The target was a DUF2283 domain-containing protein from Thermofilaceae, possibly a single domain of it, with the sequence: MFRSVYDVSSNSLKIVTLEGKEPVKTLKAGEDILIRVDEHGNVLEIEFRDPKKIISTLLKSYLEAPTV

The starting antibody Fv comprised these heavy-chain and light-chain variable domains: VH: QVQLVQSGAEVKKPGSSVKVSCKASGGSISNLIISWVRQAPGQGLEWMGWISLLEDKENYAQKFQGRVIITADESSNTAYMELNSLKSEDTAVYYCAKHPSDEEGGILIIDKSELDIWGQGTMVTVSS VL: DIVLTQTPLSLPVSLGDQASISCRSSQSLLDSSGYTFLHWYLQKPGQSPKLLIYKVSNRFSGVPDRFSGSGSGTDFTLKISRVEAEDLGVYFCSQNKVKNIFTFGAGTKLELK

Predicted structure:
């Protein structure tokens, strides 16, 4: 199961998708998302920087989704 | 093309500290992983540690843990290595070097593997 | 710590010779994913080290094809098919099986007879 950790010092939300491996590469997508992968491209961790904005947007979209 | 330019040679007394600078050009230090490697006269290469501003992380070789401090300053685009409590055995050339970084399709890729670009080296002599 | 043992420590050659340098690891460098982070550097007299071969067999940009790397597990080899004067210097292998920990071999000095 995924594990989430909020880091106050960096204002980032980290979602750990696989434990026990060291990242080989870090992918930076824009300013807000870091994705840490192994050498096969398996995702180990996803980090959301400044997560209040992202979480608020996702929650708003989910809560406002039509239910028909 | 990233280039790394280091500060000039230094002569230090035992017990003092030295801080060597490594200025990057052709790329932002925030997107690089910088390692420090030293070489005593007539000797081989010895890795000291690395820093990544992007990862907000640094790591040190066990031998230097507690004596070395590696930092970086985004505004000056410069990495630093400070070695404390100097001994004559610390006489060496100190190199900074970067790990691979690439950008493909607007995605920055940073790799913690080989050292592809090296600075020119900084001679530090520790003598009484 | 993983120890890298290079042989020979000194390799006298004539220009045009084939040269072969060995790097032996105290532990297998094969990680759980099947990749091996074993690299080769050349330090010419008075210069900084420069990357030659990364991840066992990949030539870095601008490195002539007379350089080749091979090996697996604990045994690795750098070969130079025809030594030129610009190839003289000290060759180091390095490893980072654990991505946060790096070690180097002691070096092999390639020099004229």
């Amino acid at each position: 199961m995924f594990r989430s950790v909020y880091d106050v010092s960096s204002n980032s939300l980290k979602i750990v998708t696989l434990e026990g491996k060291e990242p080989v590469k870090t992918l930076k997508a824009g300013e807000d998302i870091l994705i840490r992968v192994d050498e096969h491209g398996n995702v180990l961790e996803i980090e959301f920087r400044d997560p209040k904005k992202i979480i608020s947007t996702l929650l708003k979209s989910y809560l406002e989704a039509p239910t028909v | 093309q990233v280039q790394l330019v280091q500060s000039g040679a230094e002569v230090k007394k035992p017990g003092s500290s030295v801080k060597v600078s490594c200025k990057a050009s052709g790329g932002s230090i925030s997107n690089l992983i910088i390692s420090w490697v030293r070489q005593a006269p007539g000797q081989g290469l010895e890795w000291m540690g690395w820093i990544s501003l992007l990862e907000d992380k640094e790591n040190y070789a066990q031998k230097f843990q507690g004596r070395v401090i590696i930092t970086a300053d985004e505004s000056s685009n410069t990495a630093y290595m400070e070695l404390n409590s100097l001994k004559s055995e610390d006489t060496a050339v100190y190199y900074c070097a970067k790990h691979p970084s690439d950008e493909e399709g607007g995605i920055l890729i940073i790799d913690k593997s080989e050292l592809d670009i090296w600075g020119q080296g900084t001679m530090v002599t520790v003598s009484s | 710590d993983i120890v890298l043992t290079q042989t020979p420590l000194s390799l006298p050659v004539s220009l045009g010779d084939q040269a072969s340098i060995s790097c032996r690891s105290s532990q297998s460098l094969l990680d759980s994913s099947g990749y091996t982070f074993l690299h080769w550097y050349l330090q010419k007299p008075g210069q900084s080290p420069k990357l030659l071969i990364y991840k066992v067999s990949n030539r870095f940009s601008g490195v002539p094809d007379r350089f080749s790397g091979s090996g697996s597990g604990t045994d690795f080899t750098l070969k130079i098919s025809r030594v030129e004067a610009e190839d003289l210097g000290v060759y180091f292998c390095s490893q980072n099986k654990v991505k946060n920990i790096f070690t180097f071999g002691a070096g092999t000095k390639l020099e004229l007879k």

The site on the target took in the strand residues Val24 to Lys28, Leu34, Arg36 and Arg49, and the loop residues Lys21 to Pro23 and Asp38 to His40. All structures, and all verdicts on whether binding rose, fell or held, came from computation rather than experiment. Antibody residues are numbered sequentially along each chain. Each design was made from, and compared with, the best so far, called the baseline. The first baseline was the starting Fv, which could not be placed on the target with confidence.

## Design 1

Heavy-chain Asp111Arg + light-chain Phe37Asp reversed a charge in CDR-H3 and replaced an aromatic ring in CDR-L1 with an acid. Neither original residue had assignable contacts. The design ranked lower and was discarded. Its placement was also uncertain, leaving no structural explanation.

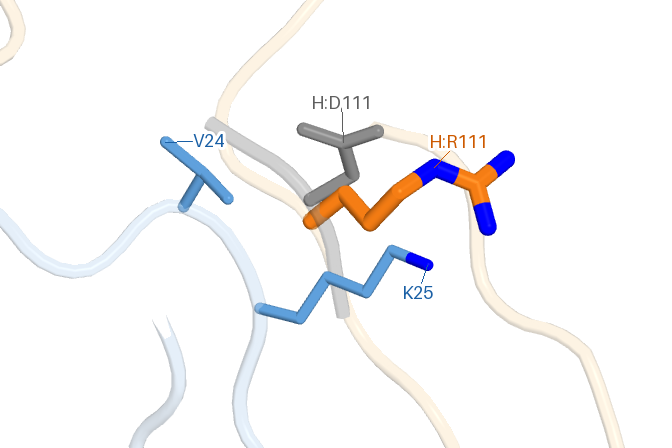
Heavy-chain Asp111Arg near target Val24 and Lys25, with the old side chain in gray, the new one in orange and target residues in blue. Dashes in these pictures mark polar contacts in a single prediction; some don't hold up in repeat predictions, and the text doesn't count them.

## Design 2

Heavy-chain Leu54Asp + Glu55Gln altered CDR-H2, alongside light-chain Tyr35Pro in CDR-L1. What the old residues touched was again unknown. Predicted affinity was lower, and the starting Fv remained the baseline. No reliable pose emerged to distinguish the effects of removing hydrophobic side chains, moving a charge and introducing proline.

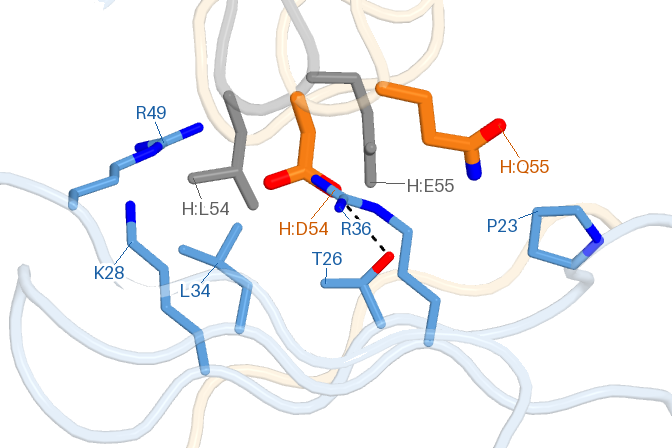
Heavy-chain Leu54Asp + Glu55Gln with target residues including Thr26, Lys28, Leu34, Arg36 and Arg49.

## Design 3

Heavy-chain Ile110Leu + Lys112Arg made conservative exchanges at CDR-H3 positions with no established contacts. The pair was predicted to boost binding and formed the new baseline.

A pose could now be resolved. Leu110 hydrogen-bonded backbone to backbone with target Thr26, and Arg112 did likewise with Val24 while packing against it, despite the nearby positive charge of target Arg36. This alternating pattern suggested that CDR-H3 paired with the target strand as in a β-sheet. The new side chains may have favored that arrangement, although neither was tested alone.

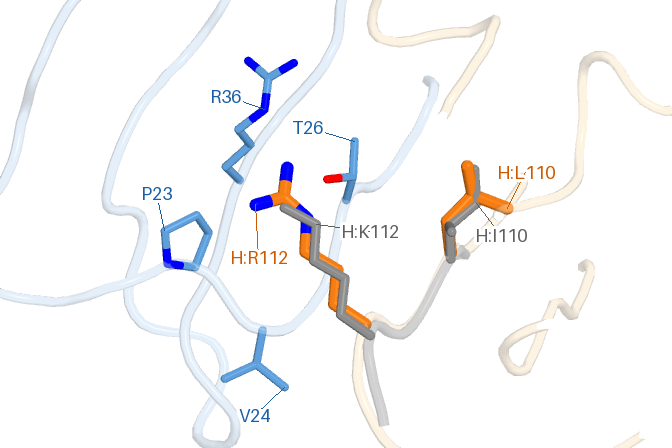
Heavy-chain Lys112Arg + Ile110Leu with target Pro23, Val24, Thr26 and Arg36.

## Design 4

Heavy-chain Leu110Ile + light-chain Ser33Asp restored the original isoleucine and added an acid to CDR-L1. Leu110 had paired with target Thr26, while Ser33 had packed against His40 and formed a backbone hydrogen bond with it. The combination ranked lower and was dropped.

Ile110 kept the backbone bond and packed on Thr26, but Asp33 rested against target Lys21 instead of His40. Heavy-chain Arg112 lost its packing on Val24, light-chain Phe37 its packing on Glu39, and light-chain Asn100 its hydrogen bond to the Pro23 backbone. These scattered losses suggested that the Fv had shifted.

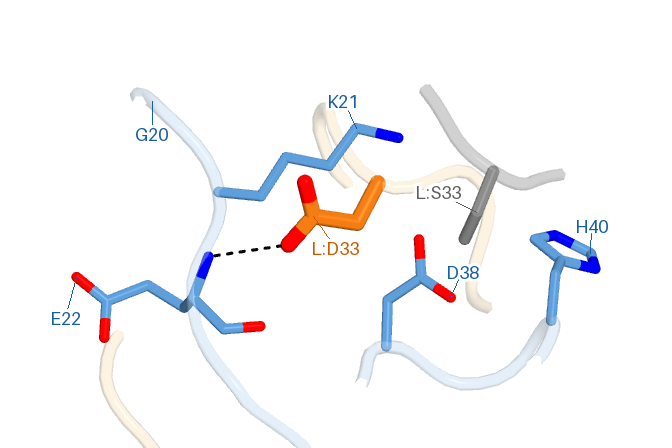
Light-chain Ser33Asp with target residues including Lys21, Asp38 and His40.

## Design 5

Heavy-chain Leu110Trp + light-chain Phe37Arg enlarged the residue paired with target Thr26 and put a charge in place of a ring that lay against Val24 and Glu39. The edits were predicted to diminish binding and were not kept. The pose became uncertain. Tryptophan may have crowded the strand pairing, or arginine may have been a poor substitute for the ring over Val24.

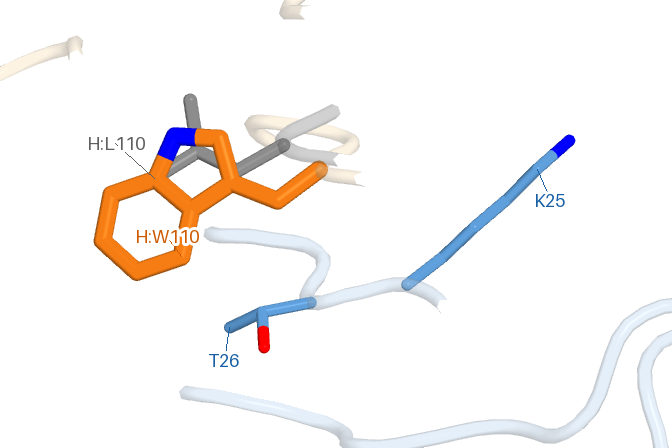
Heavy-chain Leu110Trp near target Lys25 and Thr26, with the variant laid onto the earlier pose.

## Design 6

Heavy-chain Ile109Leu + Arg112Tyr was combined with light-chain Ser33Lys. Ile109 had only grazed target Lys25, Thr26 and Leu27, whereas Arg112 had engaged Val24 and Ser33 had engaged His40. Predicted affinity was much lower, so the baseline stood. The Fv could no longer be placed reliably. Tyrosine may have fitted poorly against Val24, or the new lysine may have been repelled by target Lys21, but the edits could not be separated.

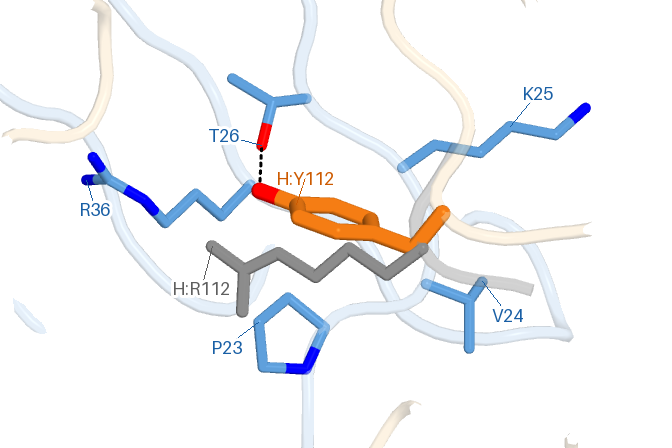
Heavy-chain Arg112Tyr with target Pro23 to Thr26 and Arg36.

## Design 7

Light-chain Ser33Asp was made alone, replacing the serine that contacted target His40. It was predicted to be tolerated, ranking about level with the baseline, which was retained.

Asp33 preserved the His40 contacts, packed on Glu39 and formed a salt bridge with Lys21. It also lay near the target's acidic Asp38 and Glu39, so attraction and repulsion plausibly canceled. This made heavy-chain Leu110Ile the likelier liability in design 4.

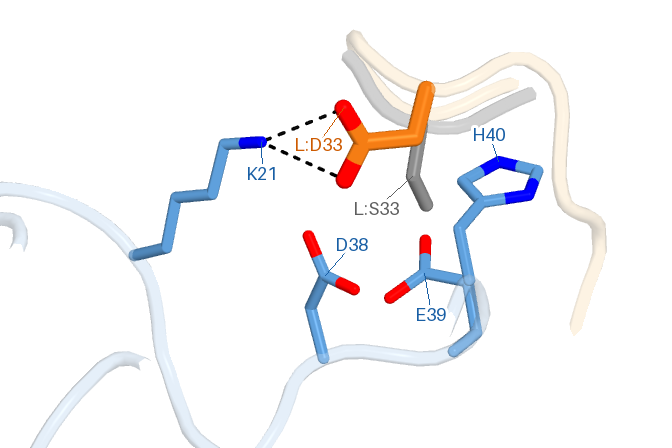
Light-chain Ser33Asp with target Lys21, Asp38, Glu39 and His40.

## Design 8

Heavy-chain Glu55Trp replaced a CDR-H2 acid that packed against and hydrogen-bonded to target Thr26 and formed a salt bridge with Arg36. The edit was predicted to be severely damaging and was rejected. No dependable pose remained. Tryptophan has no charge to offer Arg36, and its bulk probably suited this polar spot poorly.

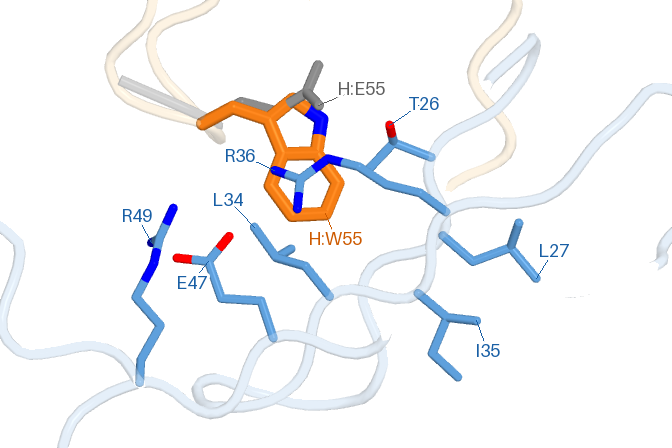
Heavy-chain Glu55Trp, laid onto the earlier pose, with target residues including Thr26, Leu34, Arg36 and Arg49.

## Design 9

Heavy-chain Leu110Ile + Arg112His changed the residues whose backbones paired with target Thr26 and Val24. The design ranked lower, leaving the baseline in place, and its pose was unresolved. Histidine may have lacked arginine's flexible stem for packing on Val24. Isoleucine again appeared in a lower-ranked design, although it generally suits strands and the contacts did not explain why it might be disfavored here.

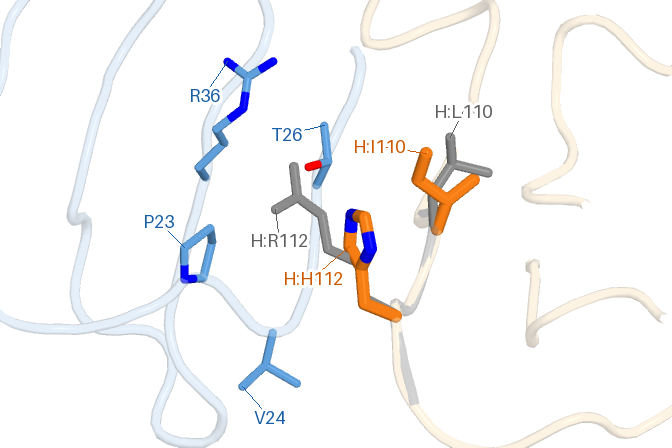
Heavy-chain Arg112His + Leu110Ile with target Pro23, Val24, Thr26 and Arg36.

## Design 10

Heavy-chain Asp102Ile + Asp111Leu + Arg112His removed charges from CDR-H3. Asp102 had no persistent target contact, Asp111 packed on Lys25 while lying near Glu39, and Arg112 engaged Val24. Predicted affinity fell sharply, and the edits were abandoned. No pose could be trusted. The drop exceeded that of design 9, which shared His112, hinting that one or both aspartates mattered, perhaps by complementing Lys25 or shaping the loop.

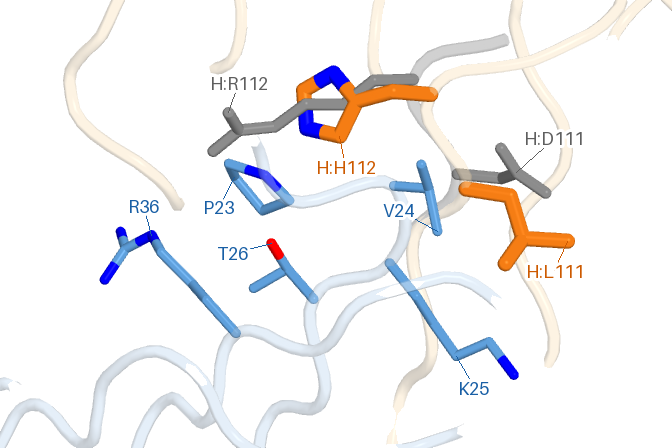
Heavy-chain Arg112His + Asp111Leu with target Pro23 to Thr26 and Arg36.

## Design 11

Heavy-chain Leu54Trp enlarged a CDR-H2 residue that packed against target Lys28 and Leu34 and made a backbone hydrogen bond with Arg49. This design ranked far lower and was set aside. Its placement was uncertain. Leucine probably matched the space offered by Leu34 and the aliphatic stem of Lys28, which an indole ring may have overfilled.

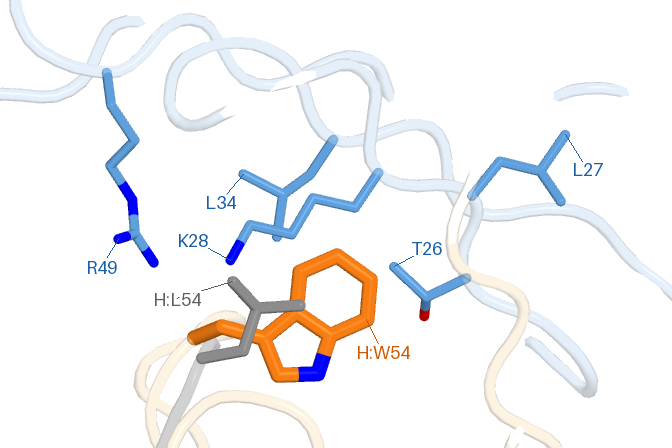
Heavy-chain Leu54Trp with target residues including Lys28, Leu34 and Arg49.

## Design 12

Heavy-chain Glu55Asp shortened the acid that contacted target Thr26 and Arg36. The edit was predicted to be advantageous and was carried into a new baseline.

Asp55 kept the same interactions, so the differences lay elsewhere. Heavy-chain Lys57 no longer sat near target Arg36, nor heavy-chain Asp111 near Glu39. Against this, light-chain Lys55 lost its salt bridge with Glu39, and light-chain Asp31 approached that acid. The shorter side chain may have held the Arg36 salt bridge with less conformational freedom, but the contacts alone did not explain the gain.

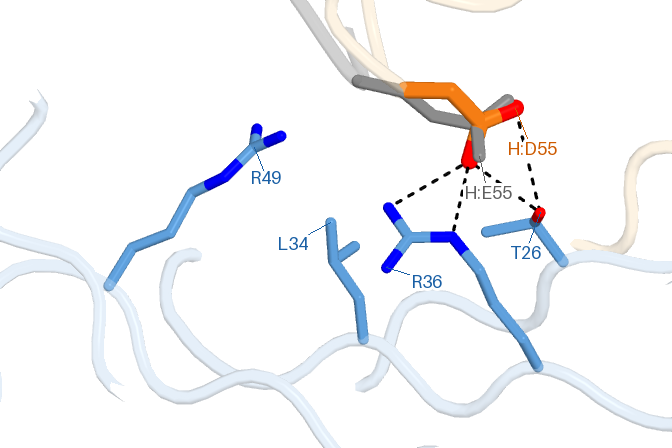
Heavy-chain Glu55Asp with target Thr26, Leu34, Arg36 and Arg49.

## Design 13

Heavy-chain Ile109Arg + light-chain Ser33Asp charged a residue that lightly brushed target Lys25 to Leu27 and another that packed against and hydrogen-bonded to His40. Predicted affinity was far lower, and neither edit was adopted. The pose was no longer well defined. Since Asp33 had been tolerated on the previous baseline, suspicion fell on Arg109, which would bring positive charge near Lys25 and the nonpolar Leu27.

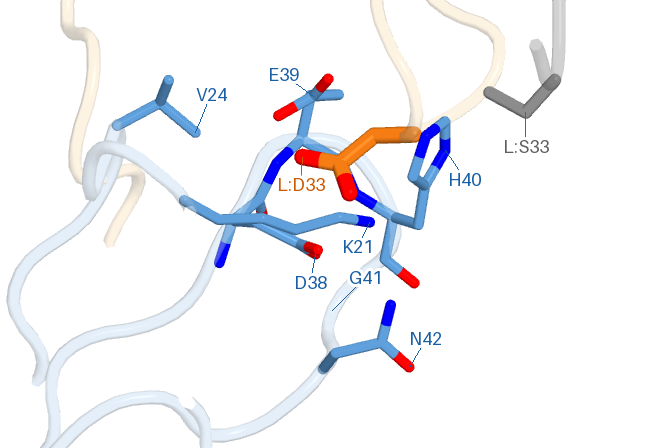
Light-chain Ser33Asp, laid onto the earlier pose, with target residues including Lys21, Asp38, Glu39 and His40.

## Design 14

Light-chain Val98Glu introduced an acid at a CDR-L3 position with no lasting target contact. It was predicted to diminish binding greatly, and the baseline was unchanged.

Glu98 made no steady contact either. However, light-chain Lys99 now packed on target Glu22 and Val24, and light-chain Asn100 hydrogen-bonded to Glu22. Heavy-chain Arg112 moved away from Arg36 but lost its packing on Pro23 and Val24. The effect was probably indirect, with a rearranged CDR-L3 displacing part of CDR-H3.

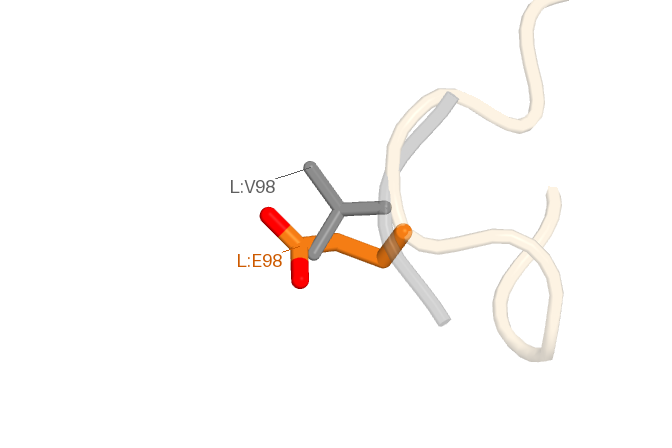
Light-chain Val98Glu, with no target residue close enough to be drawn.

## Design 15

Heavy-chain Leu110Phe was joined by light-chain Ser32Gly + Phe37Tyr. Leu110 had paired with target Thr26, Ser32 had made only glancing contact with His40, and Phe37 had packed on Val24 and Glu39. The design ranked much lower and was not pursued. It gave no reliable pose. As in design 5, an aromatic residue at heavy-chain 110 accompanied an edit at light-chain 37, so either could have been responsible, as could the added flexibility of glycine.

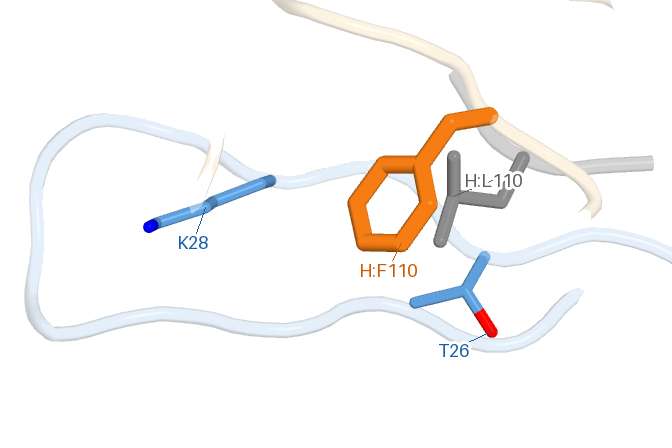
Heavy-chain Leu110Phe with target Thr26 and Lys28.

## Design 16

Heavy-chain Glu114Arg + Leu115Ile changed CDR-H3 residues without steady target contacts, while light-chain Ser33Asp replaced the serine against target His40. Predicted affinity was higher, and all three edits were kept.

Arg114 and Ile115 likewise made no steady contact. Asp33 formed a salt bridge with Lys21 and packed on His40 with a backbone hydrogen bond, though it lay near Asp38. Heavy-chain Ile109 now packed on Lys25 and Leu27. Light-chain Asp31 moved away from Glu39, while heavy-chain Asp111 approached it again. Because Ser33Asp alone had been neutral earlier, the heavy-chain edits may have helped by settling CDR-H3, but no variant isolated them.

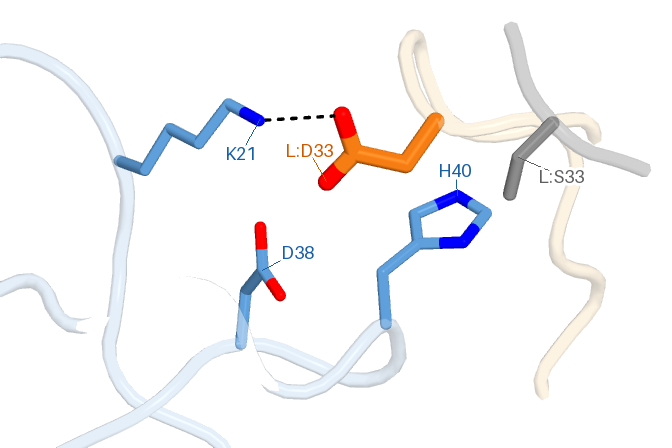
Light-chain Ser33Asp with target Lys21, Asp38 and His40, showing the old binder laid onto the new pose.

## What the predictions favored

Design 16 was the best overall, ranking far above the start with an interface modelled at moderate confidence. It carried heavy-chain Glu55Asp + Ile110Leu + Lys112Arg + Glu114Arg + Leu115Ile and light-chain Ser33Asp, giving the sequence: VH: QVQLVQSGAEVKKPGSSVKVSCKASGGSISNLIISWVRQAPGQGLEWMGWISLLDDKENYAQKFQGRVIITADESSNTAYMELNSLKSEDTAVYYCAKHPSDEEGGILILDRSRIDIWGQGTMVTVSS VL: DIVLTQTPLSLPVSLGDQASISCRSSQSLLDSDGYTFLHWYLQKPGQSPKLLIYKVSNRFSGVPDRFSGSGSGTDFTLKISRVEAEDLGVYFCSQNKVKNIFTFGAGTKLELK

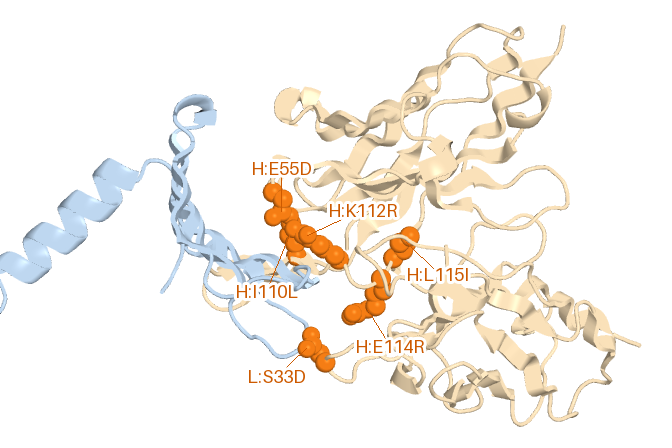
The whole final complex, with the target in pale blue, the binder in pale orange and side chains that differ from the start as orange spheres.

The predictions favored a CDR-H3 running along the target strand, with the backbones of heavy-chain Leu108, Leu110 and Arg112 bonded to Lys28, Thr26 and Val24. Leucine at 110 and arginine at 112 were preferred as a pair. Between them and along the loop, heavy-chain Asp111 lay against Lys25, and the aliphatic Ile107 and Ile109 covered Leu27. In CDR-H2, the preference was for a medium-sized hydrophobic residue at 54, against target Lys28 and Leu34, and a short acid at 55, facing Thr26 and Arg36.

The light chain held the target's loops. Its aromatic Tyr35 and Phe37 covered His40, Glu39 and Val24, Lys55 formed a salt bridge with Glu39, and Lys99 and Asn100 met Glu22 and Pro23. Either serine or aspartate suited position 33 beside His40.

The clearest edits to avoid, each predicted to be very damaging alone, were tryptophan at heavy-chain 54 or 55 and glutamate at light-chain 98. On the weaker evidence of combined edits, the predictions also disfavored rings at heavy-chain 110 or 112, arginine at heavy-chain 109, and replacement of heavy-chain Asp111 or light-chain Phe37.